# Mutating a minibinder against eukaryotic translation initiation factor 4C

The target is eukaryotic translation initiation factor 4C: MPKNKGKGGKNRRRGKNENESEKRELVFKEDGQEYAQVIKMLGNGRLEAMCFDGTKRLCHIRGKLRKKVWINTSDIILVGLRDYQDNKADVILKYNADEARSLKAYGELPEHDETVTLGDED

The starting binder is: QSPLERARELRRAADYINYLYRQLIKEVKARGLSEEARREIARYRYYQKLLNAYHRQALNEAMRSQ

This is the structural model for those sequences.
């Protein structure tokens, strides 16, 4: 095989480095939305997440989003809250590791677990 | 004060207002919804929107500084 095969393998690392400066615009929560961390996957497009407001919620992953991303335990996500079912939410997007670190740096996410439980609504 | 420091401060203030709002809702669930409670709920929603607007402005400024 040509020497390009070895460089091709390292292109994956260079691609990763190139993507650091070309990442998508960071999405911040808006009214009716909340940041959350996935506690466990429940199957059938459902997961349980600990939301930043201290409330555990059952979250639904729409099929369109499920086809685009893999969501795992401990991932940071953005969810849309429901007016009448406060213990349920809908997944809007998944943050990658760089985005989650940026959210922490901007003060959007706590750097320590104790700040996730601000209220007693759980 | 830097835009980043302001954004962090506004995040904390907004989260605290949200905490107080949740306490109000717990009282409403326990004692029922009065007209005074309706007005107080509207006041908290107004302050939430105001803080979110200032917070978004500070975030945008902090992001431009990077």
């Amino acid at each position: 095989m040509p020497k390009n095969k070895g460089k091709g393998g390292k292109n994956r690392r260079r691609g990763k480095n190139e993507n650091e400066s070309e990442k998508r615009e960071l999405v911040f929560k808006e009214d009716g939305q909340e940041y959350a961390q996935v506690i466990k996957m429940l199957g059938n497009g459902r997961l349980e997440a600990m939301c930043f407001d201290g409330t555990k919620r059952l979250c639904h992953i729409r099929g369109k989003l499920r086809k685009k991303v893999w969501i795992n335990t401990s991932d940071i996500i953005l969810v849309g809250l429901r007016d009448y079912q406060d213990n349920k939410a809908d997944v809007i997007l998944k943050y990658n590791a760089d985005e989650a670190r940026s959210l922490k740096a901007y003060g959007e996410l706590p750097e320590h677990d104790e700040t996730v439980t601000l209220g007693d609504e759980d | 004060q830097s835009p980043l420091e302001r954004a962090r401060e506004l995040r904390r203030a907004a989260d605290y207002i949200n905490y107080l709002y949740r306490q109000l809702i717990k009282e409403v669930k326990a004692r029922g919804l009065s007209e005074e409670a309706r007005r107080e709920i509207a006041r908290y929603r107004y302050y939430q929107k105001l803080l979110n607007a200032y917070h978004r402005q500070a975030l945008n400024e902090a992001m431009r500084s990077q």

All structures and binding effects here are computed rather than measured, and the predictions may be mistaken.

## R56K

Does R56K make a better or a worse binder? Neither: predicted binding is comparable, so the starting design remains our baseline. On binder helix 2, R56 only grazes target F28, K29 and E30. Lysine settles against E30 and forms a salt bridge, yet that brings no clear advantage.

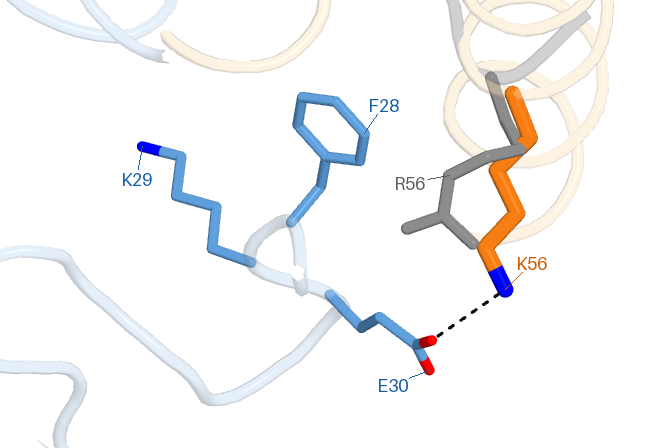
R56K beside target F28, K29 and E30, with the old side chain gray, the new one orange and target residues blue. These views use one predicted model apiece and draw its polar contacts as dashes; a bond that most other predictions lack is treated as absent in the text.

## L4Y and L59W

Do L4Y and L59W compromise recognition of the target? Yes, predicted recognition suffers, and we keep the baseline. Binder L4, on helix 1, rests against target Y106, while L59, on helix 2, meets both F28 and Y106. The mutant cannot be placed reliably on the target. Perhaps the rings are too bulky, though either mutation could be responsible.

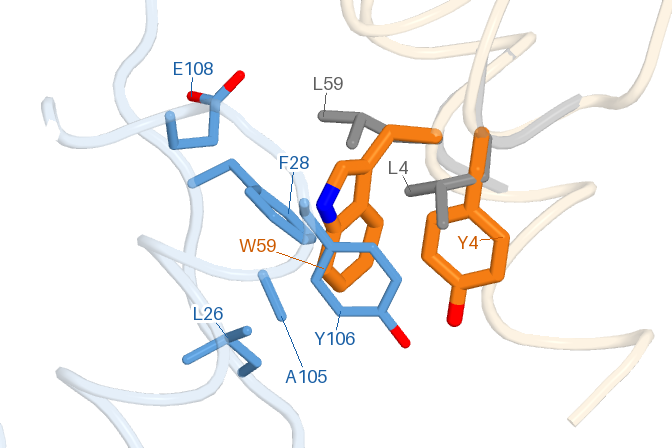
L4Y and L59W overlaid on the baseline pose, near target F28 and Y106.

## R11Q, R22F, K26E and R56E

Do R11Q, R22F, K26E and R56E improve binding? No, this mutant is predicted to bind far worse and is dropped. Its position is uncertain, but glutamine cannot preserve the salt bridge from binder R11 to target E108. The other three original residues make little or no contact. Every mutation removes a positive charge, which may matter against a site rich in acidic residues.

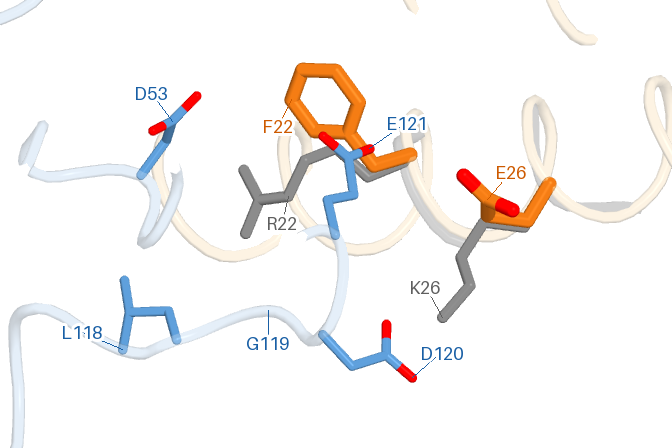
R22F and K26E overlaid on the baseline pose, with target D53, D120 and E121.

## L4E and H55F

Would you expect L4E and H55F to destabilise the complex? Yes, the modelled complex is far less stable, so neither is kept. No dependable arrangement emerges. Glutamate puts a charge where binder L4 met target Y106, and phenylalanine cannot make the hydrogen bond from binder H55 to target E108. Either could be costly.

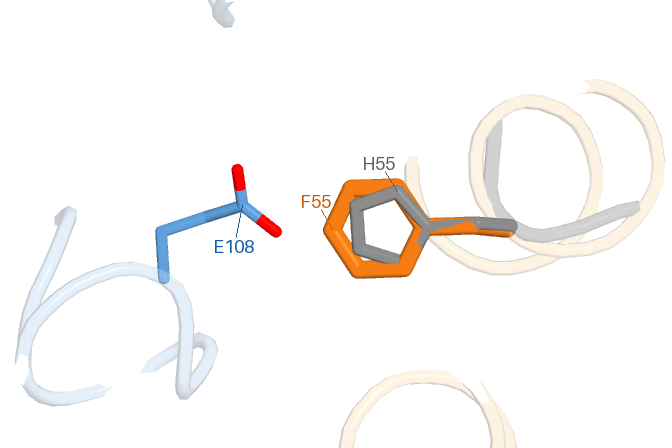
H55F overlaid on the baseline pose, beside target E108.

## R11W

Where does R11W stand relative to the baseline? Behind it in predicted binding, so arginine stays. On helix 1, R11 lies against target K29 and E108, pairing with the glutamate despite the lysine's nearby positive charge. The mutant's placement is unclear, but tryptophan's bulk appears a poor substitute for that salt bridge.

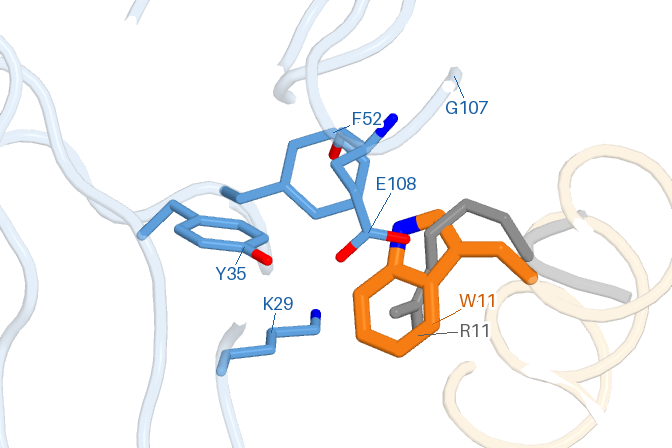
R11W overlaid on the baseline pose, near target K29, Y35 and E108.

## K49E

Is the K49E mutant a stronger binder than the baseline? Yes, it is predicted to be stronger and becomes the new baseline. K49, on helix 2, only brushes target D31, and glutamate has no lasting partner. The contacts do not explain the gain.

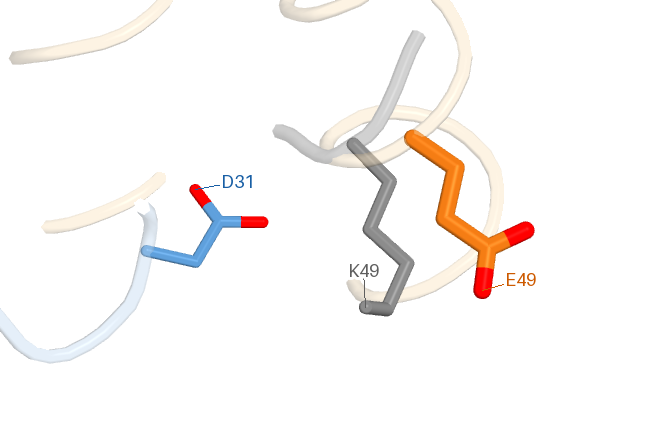
K49E near target D31.

## R8I

For better or worse, what does R8I do? Predicted binding stays comparable, and the baseline holds. On helix 1, R8 hydrogen-bonds to the backbone of target A105 and leans on G107. Isoleucine merely skims Y106 and G107, suggesting that the hydrogen bond is dispensable.

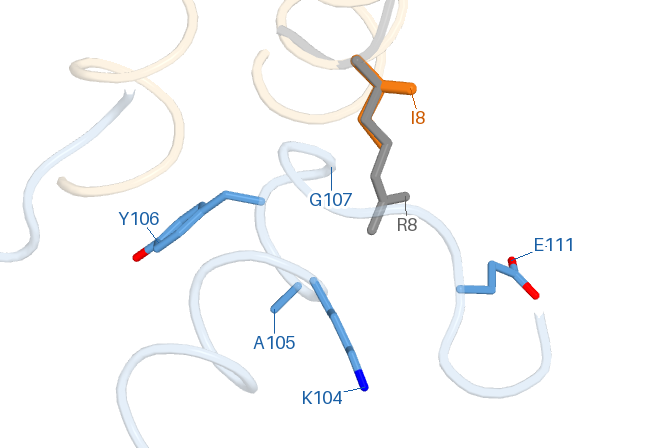
R8I beside target A105, Y106 and G107.

## L4F and L59Y

Is recognition compromised by L4F and L59Y? Yes, severely in the prediction, and both are discarded. The leucines that covered target F28 and Y106 again give way to aromatic rings, and again no reliable complex results. This patch may prefer smaller aliphatic partners, though neither position is tested alone.

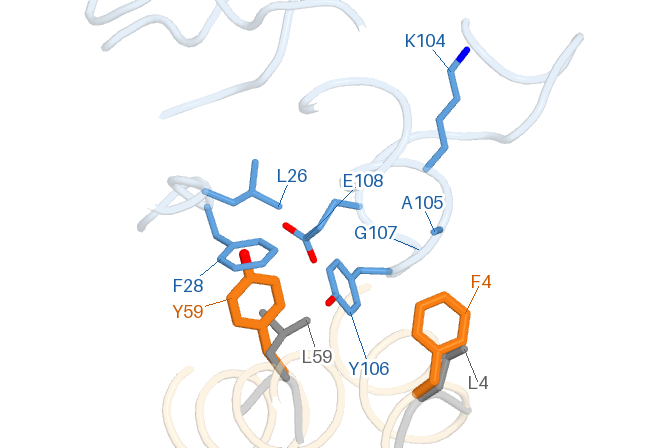
L4F and L59Y overlaid on the baseline pose, near target F28 and Y106.

## L33E

Does L33E help the binder hold its target? Yes, computed binding goes up, and L33E joins K49E in the baseline. Neither side chain at this loop position keeps contact with the target. Glutamate may suit a solvent-facing loop better than leucine does, but that is an inference.

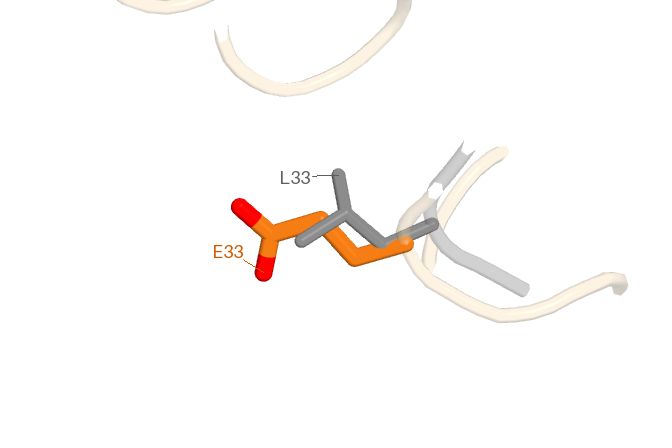
L33E, with no target residue close enough to draw.

## N52R

Should we expect N52R to destabilise the complex? No, predicted stability is about the same, and the baseline is unchanged. On helix 2, N52 hydrogen-bonds to target D31, whereas arginine makes only glancing contact with E30 and D31. Losing that bond seems to cost little.

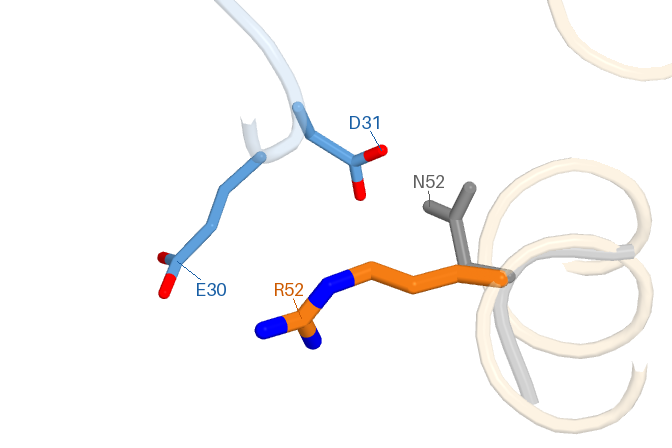
N52R beside target E30 and D31.

## A14S

Where would you place A14S against the baseline? Level in predicted binding, so it is not adopted here. A14, on helix 1, has no steady partner, and serine just reaches target D31, apparently too lightly to matter.

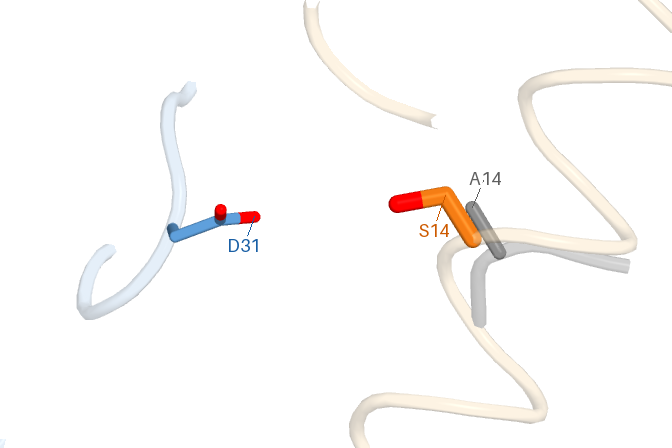
A14S near target D31.

## R11K, R56A, L59F and A62V

Do R11K, R56A, L59F and A62V give a stronger binder? No, it is predicted to be far weaker, and we set it aside. The binder sits differently. Its K11 stays near target K29 but lacks the E108 salt bridge, lying against target F52 and D53 instead. Binder A56 loses a faint contact with E30.

Binder position 59 leaves target F28 and Y106 for M50, F52 and G54, while position 62 moves from the edge of Y106 to G54. These new contacts apparently cannot replace the old ones, although no single mutation can be blamed.

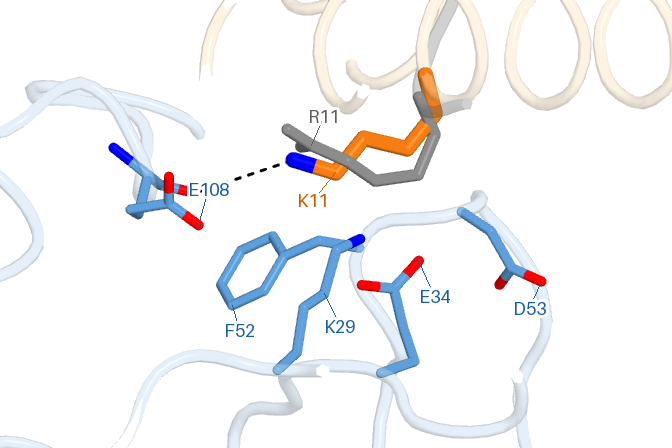
R11K with the old binder overlaid on the new pose, near target K29, F52, D53 and E108.

## A14Q, I17L, I41V and A53E

Is the binder better or worse with A14Q, I17L, I41V and A53E? Worse, by prediction, so the baseline stands. The first two lie on helix 1 and the others on helix 2, and none holds a target contact before or after. Altered helix packing is possible, but the contacts offer no explanation.

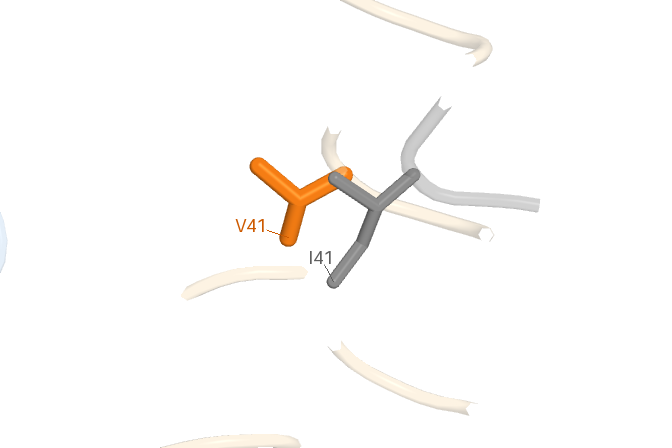
I41V, with no target residue within drawing range.

## A14Q, E33L, E49K and A53Y

Do A14Q, E33L, E49K and A53Y impair recognition? Yes, predicted recognition falls sharply, and the mutant is dropped. None of these positions steadily touches the target in the baseline, and the mutant's placement is uncertain. Reversing both earlier gains plausibly hurts, though A14Q and A53Y may contribute.

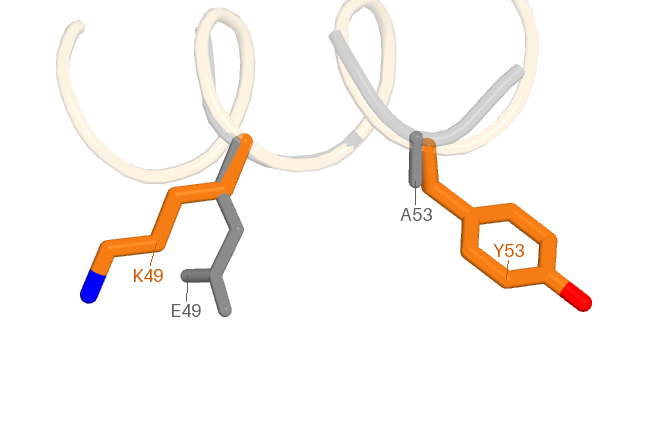
E49K and A53Y overlaid on the baseline pose, with no target residue near enough to show.

## R22K

Does R22K improve binding? No, predicted binding is worse, so we retain arginine. In this baseline, R22 on helix 1 forms a salt bridge with target D53, close to the positive target R57. Lysine shares both features, leaving the loss unexplained. Arginine's broader hydrogen-bonding group may offer something beyond charge.

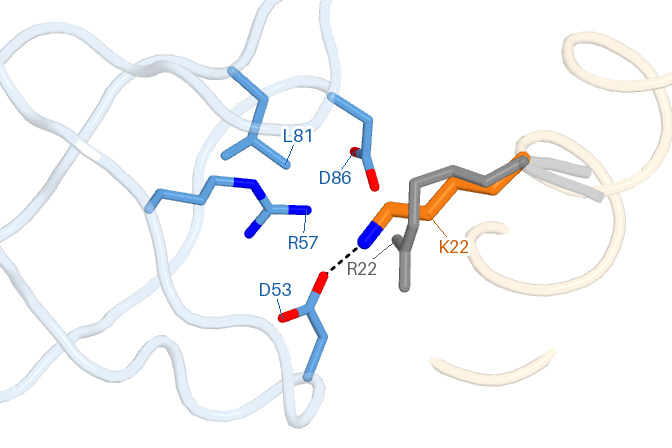
R22K among target D53, R57, L81 and D86.

## R8I, Y19F, N52R and S65A

Would R8I, Y19F, N52R and S65A destabilise the complex? No, they are predicted to stabilise it, and all four enter the baseline. Binder I8 again gives up the backbone bond to target A105 and only skims Y106 and G107. Binder R52 now replaces the hydrogen bond to D31 with a salt bridge to target E30. Positions 19 and 65 have no steady contacts before or after.

The bridge may help, but R8I and N52R were each neutral alone, so the credit belongs to the combination.

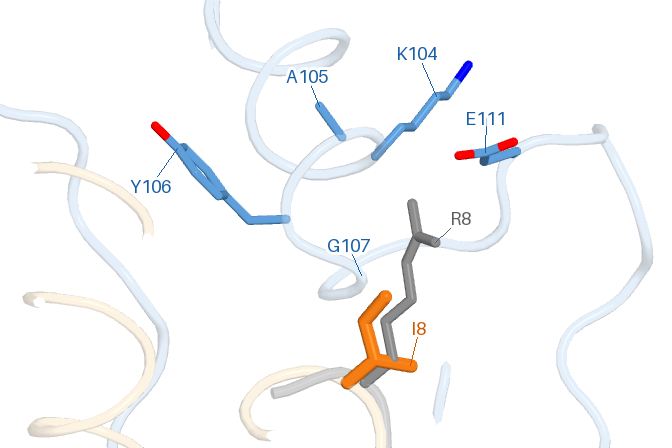
R8I near target A105, Y106 and G107.

## A14S and L24A

Where do A14S and L24A leave us relative to the baseline? Ahead in predicted binding, and both helix 1 mutations are kept. S14 gains a light touch on target D31, while position 24 has no lasting contact either way. Elsewhere, binder R11 gains a hydrogen bond to the backbone of target K29, perhaps through a small shift of the helix. A14S was neutral on an earlier baseline, but that does not isolate L24A as the cause.

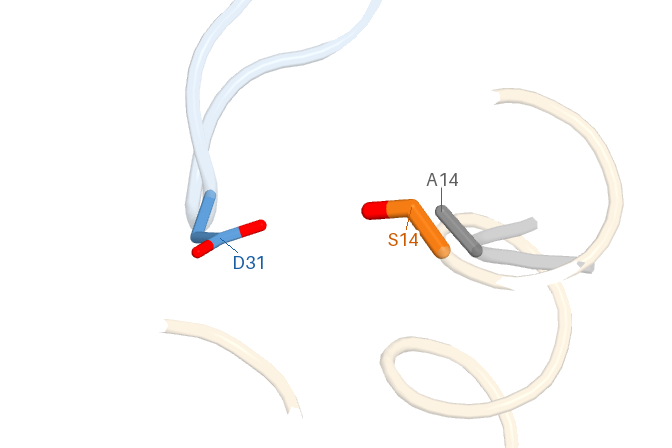
A14S beside target D31.

## What does this target want from a binder?

The best design carries R8I, A14S, Y19F, L24A, L33E, K49E, N52R and S65A. Its interface is modelled with confidence, and it is predicted to bind far better than the starting design.

Its sequence is: QSPLERAIELRRASDYINFLYRQAIKEVKARGESEEARREIARYRYYQELLRAYHRQALNEAMRAQ

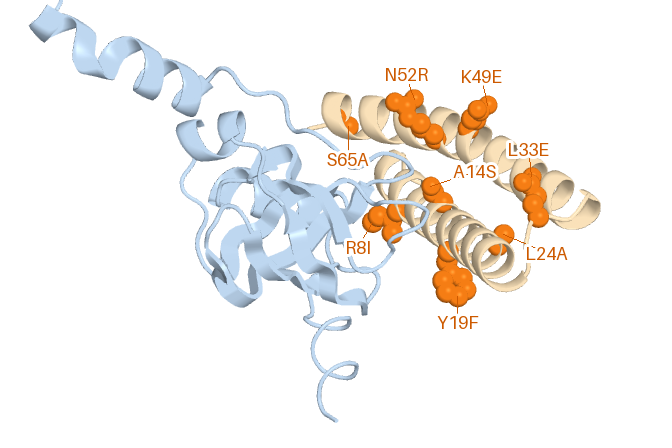
The final complex, with the target pale blue, the binder pale orange and side chains that differ from the start as orange spheres.

The predictions favor aliphatic side chains against the target's aromatic patch: binder L59 and M63 on F28 and Y106, and binder L4 on Y106. They also favor complementary polar partners. Binder R11 and H55 engage target E108, D15 pairs with target K29, R52 pairs with target E30, and N18 hydrogen-bonds to target D31.

Further along helix 1, the final model has binder Y21 hydrogen-bonding to target D83, binder I25 and K29 against target Y84, and binder R22 and K26 forming salt bridges with target D86.

Single mutations support keeping arginine at binder positions 11 and 22 and placing glutamate at 33 and 49, outside the steady contacts. Positions 8 and 52 tolerate the replacements tried. On the less direct evidence of combined mutations, the predictions disfavor aromatic rings at both 4 and 59, a charge at 4 together with loss of H55, and stripping several positive charges at once.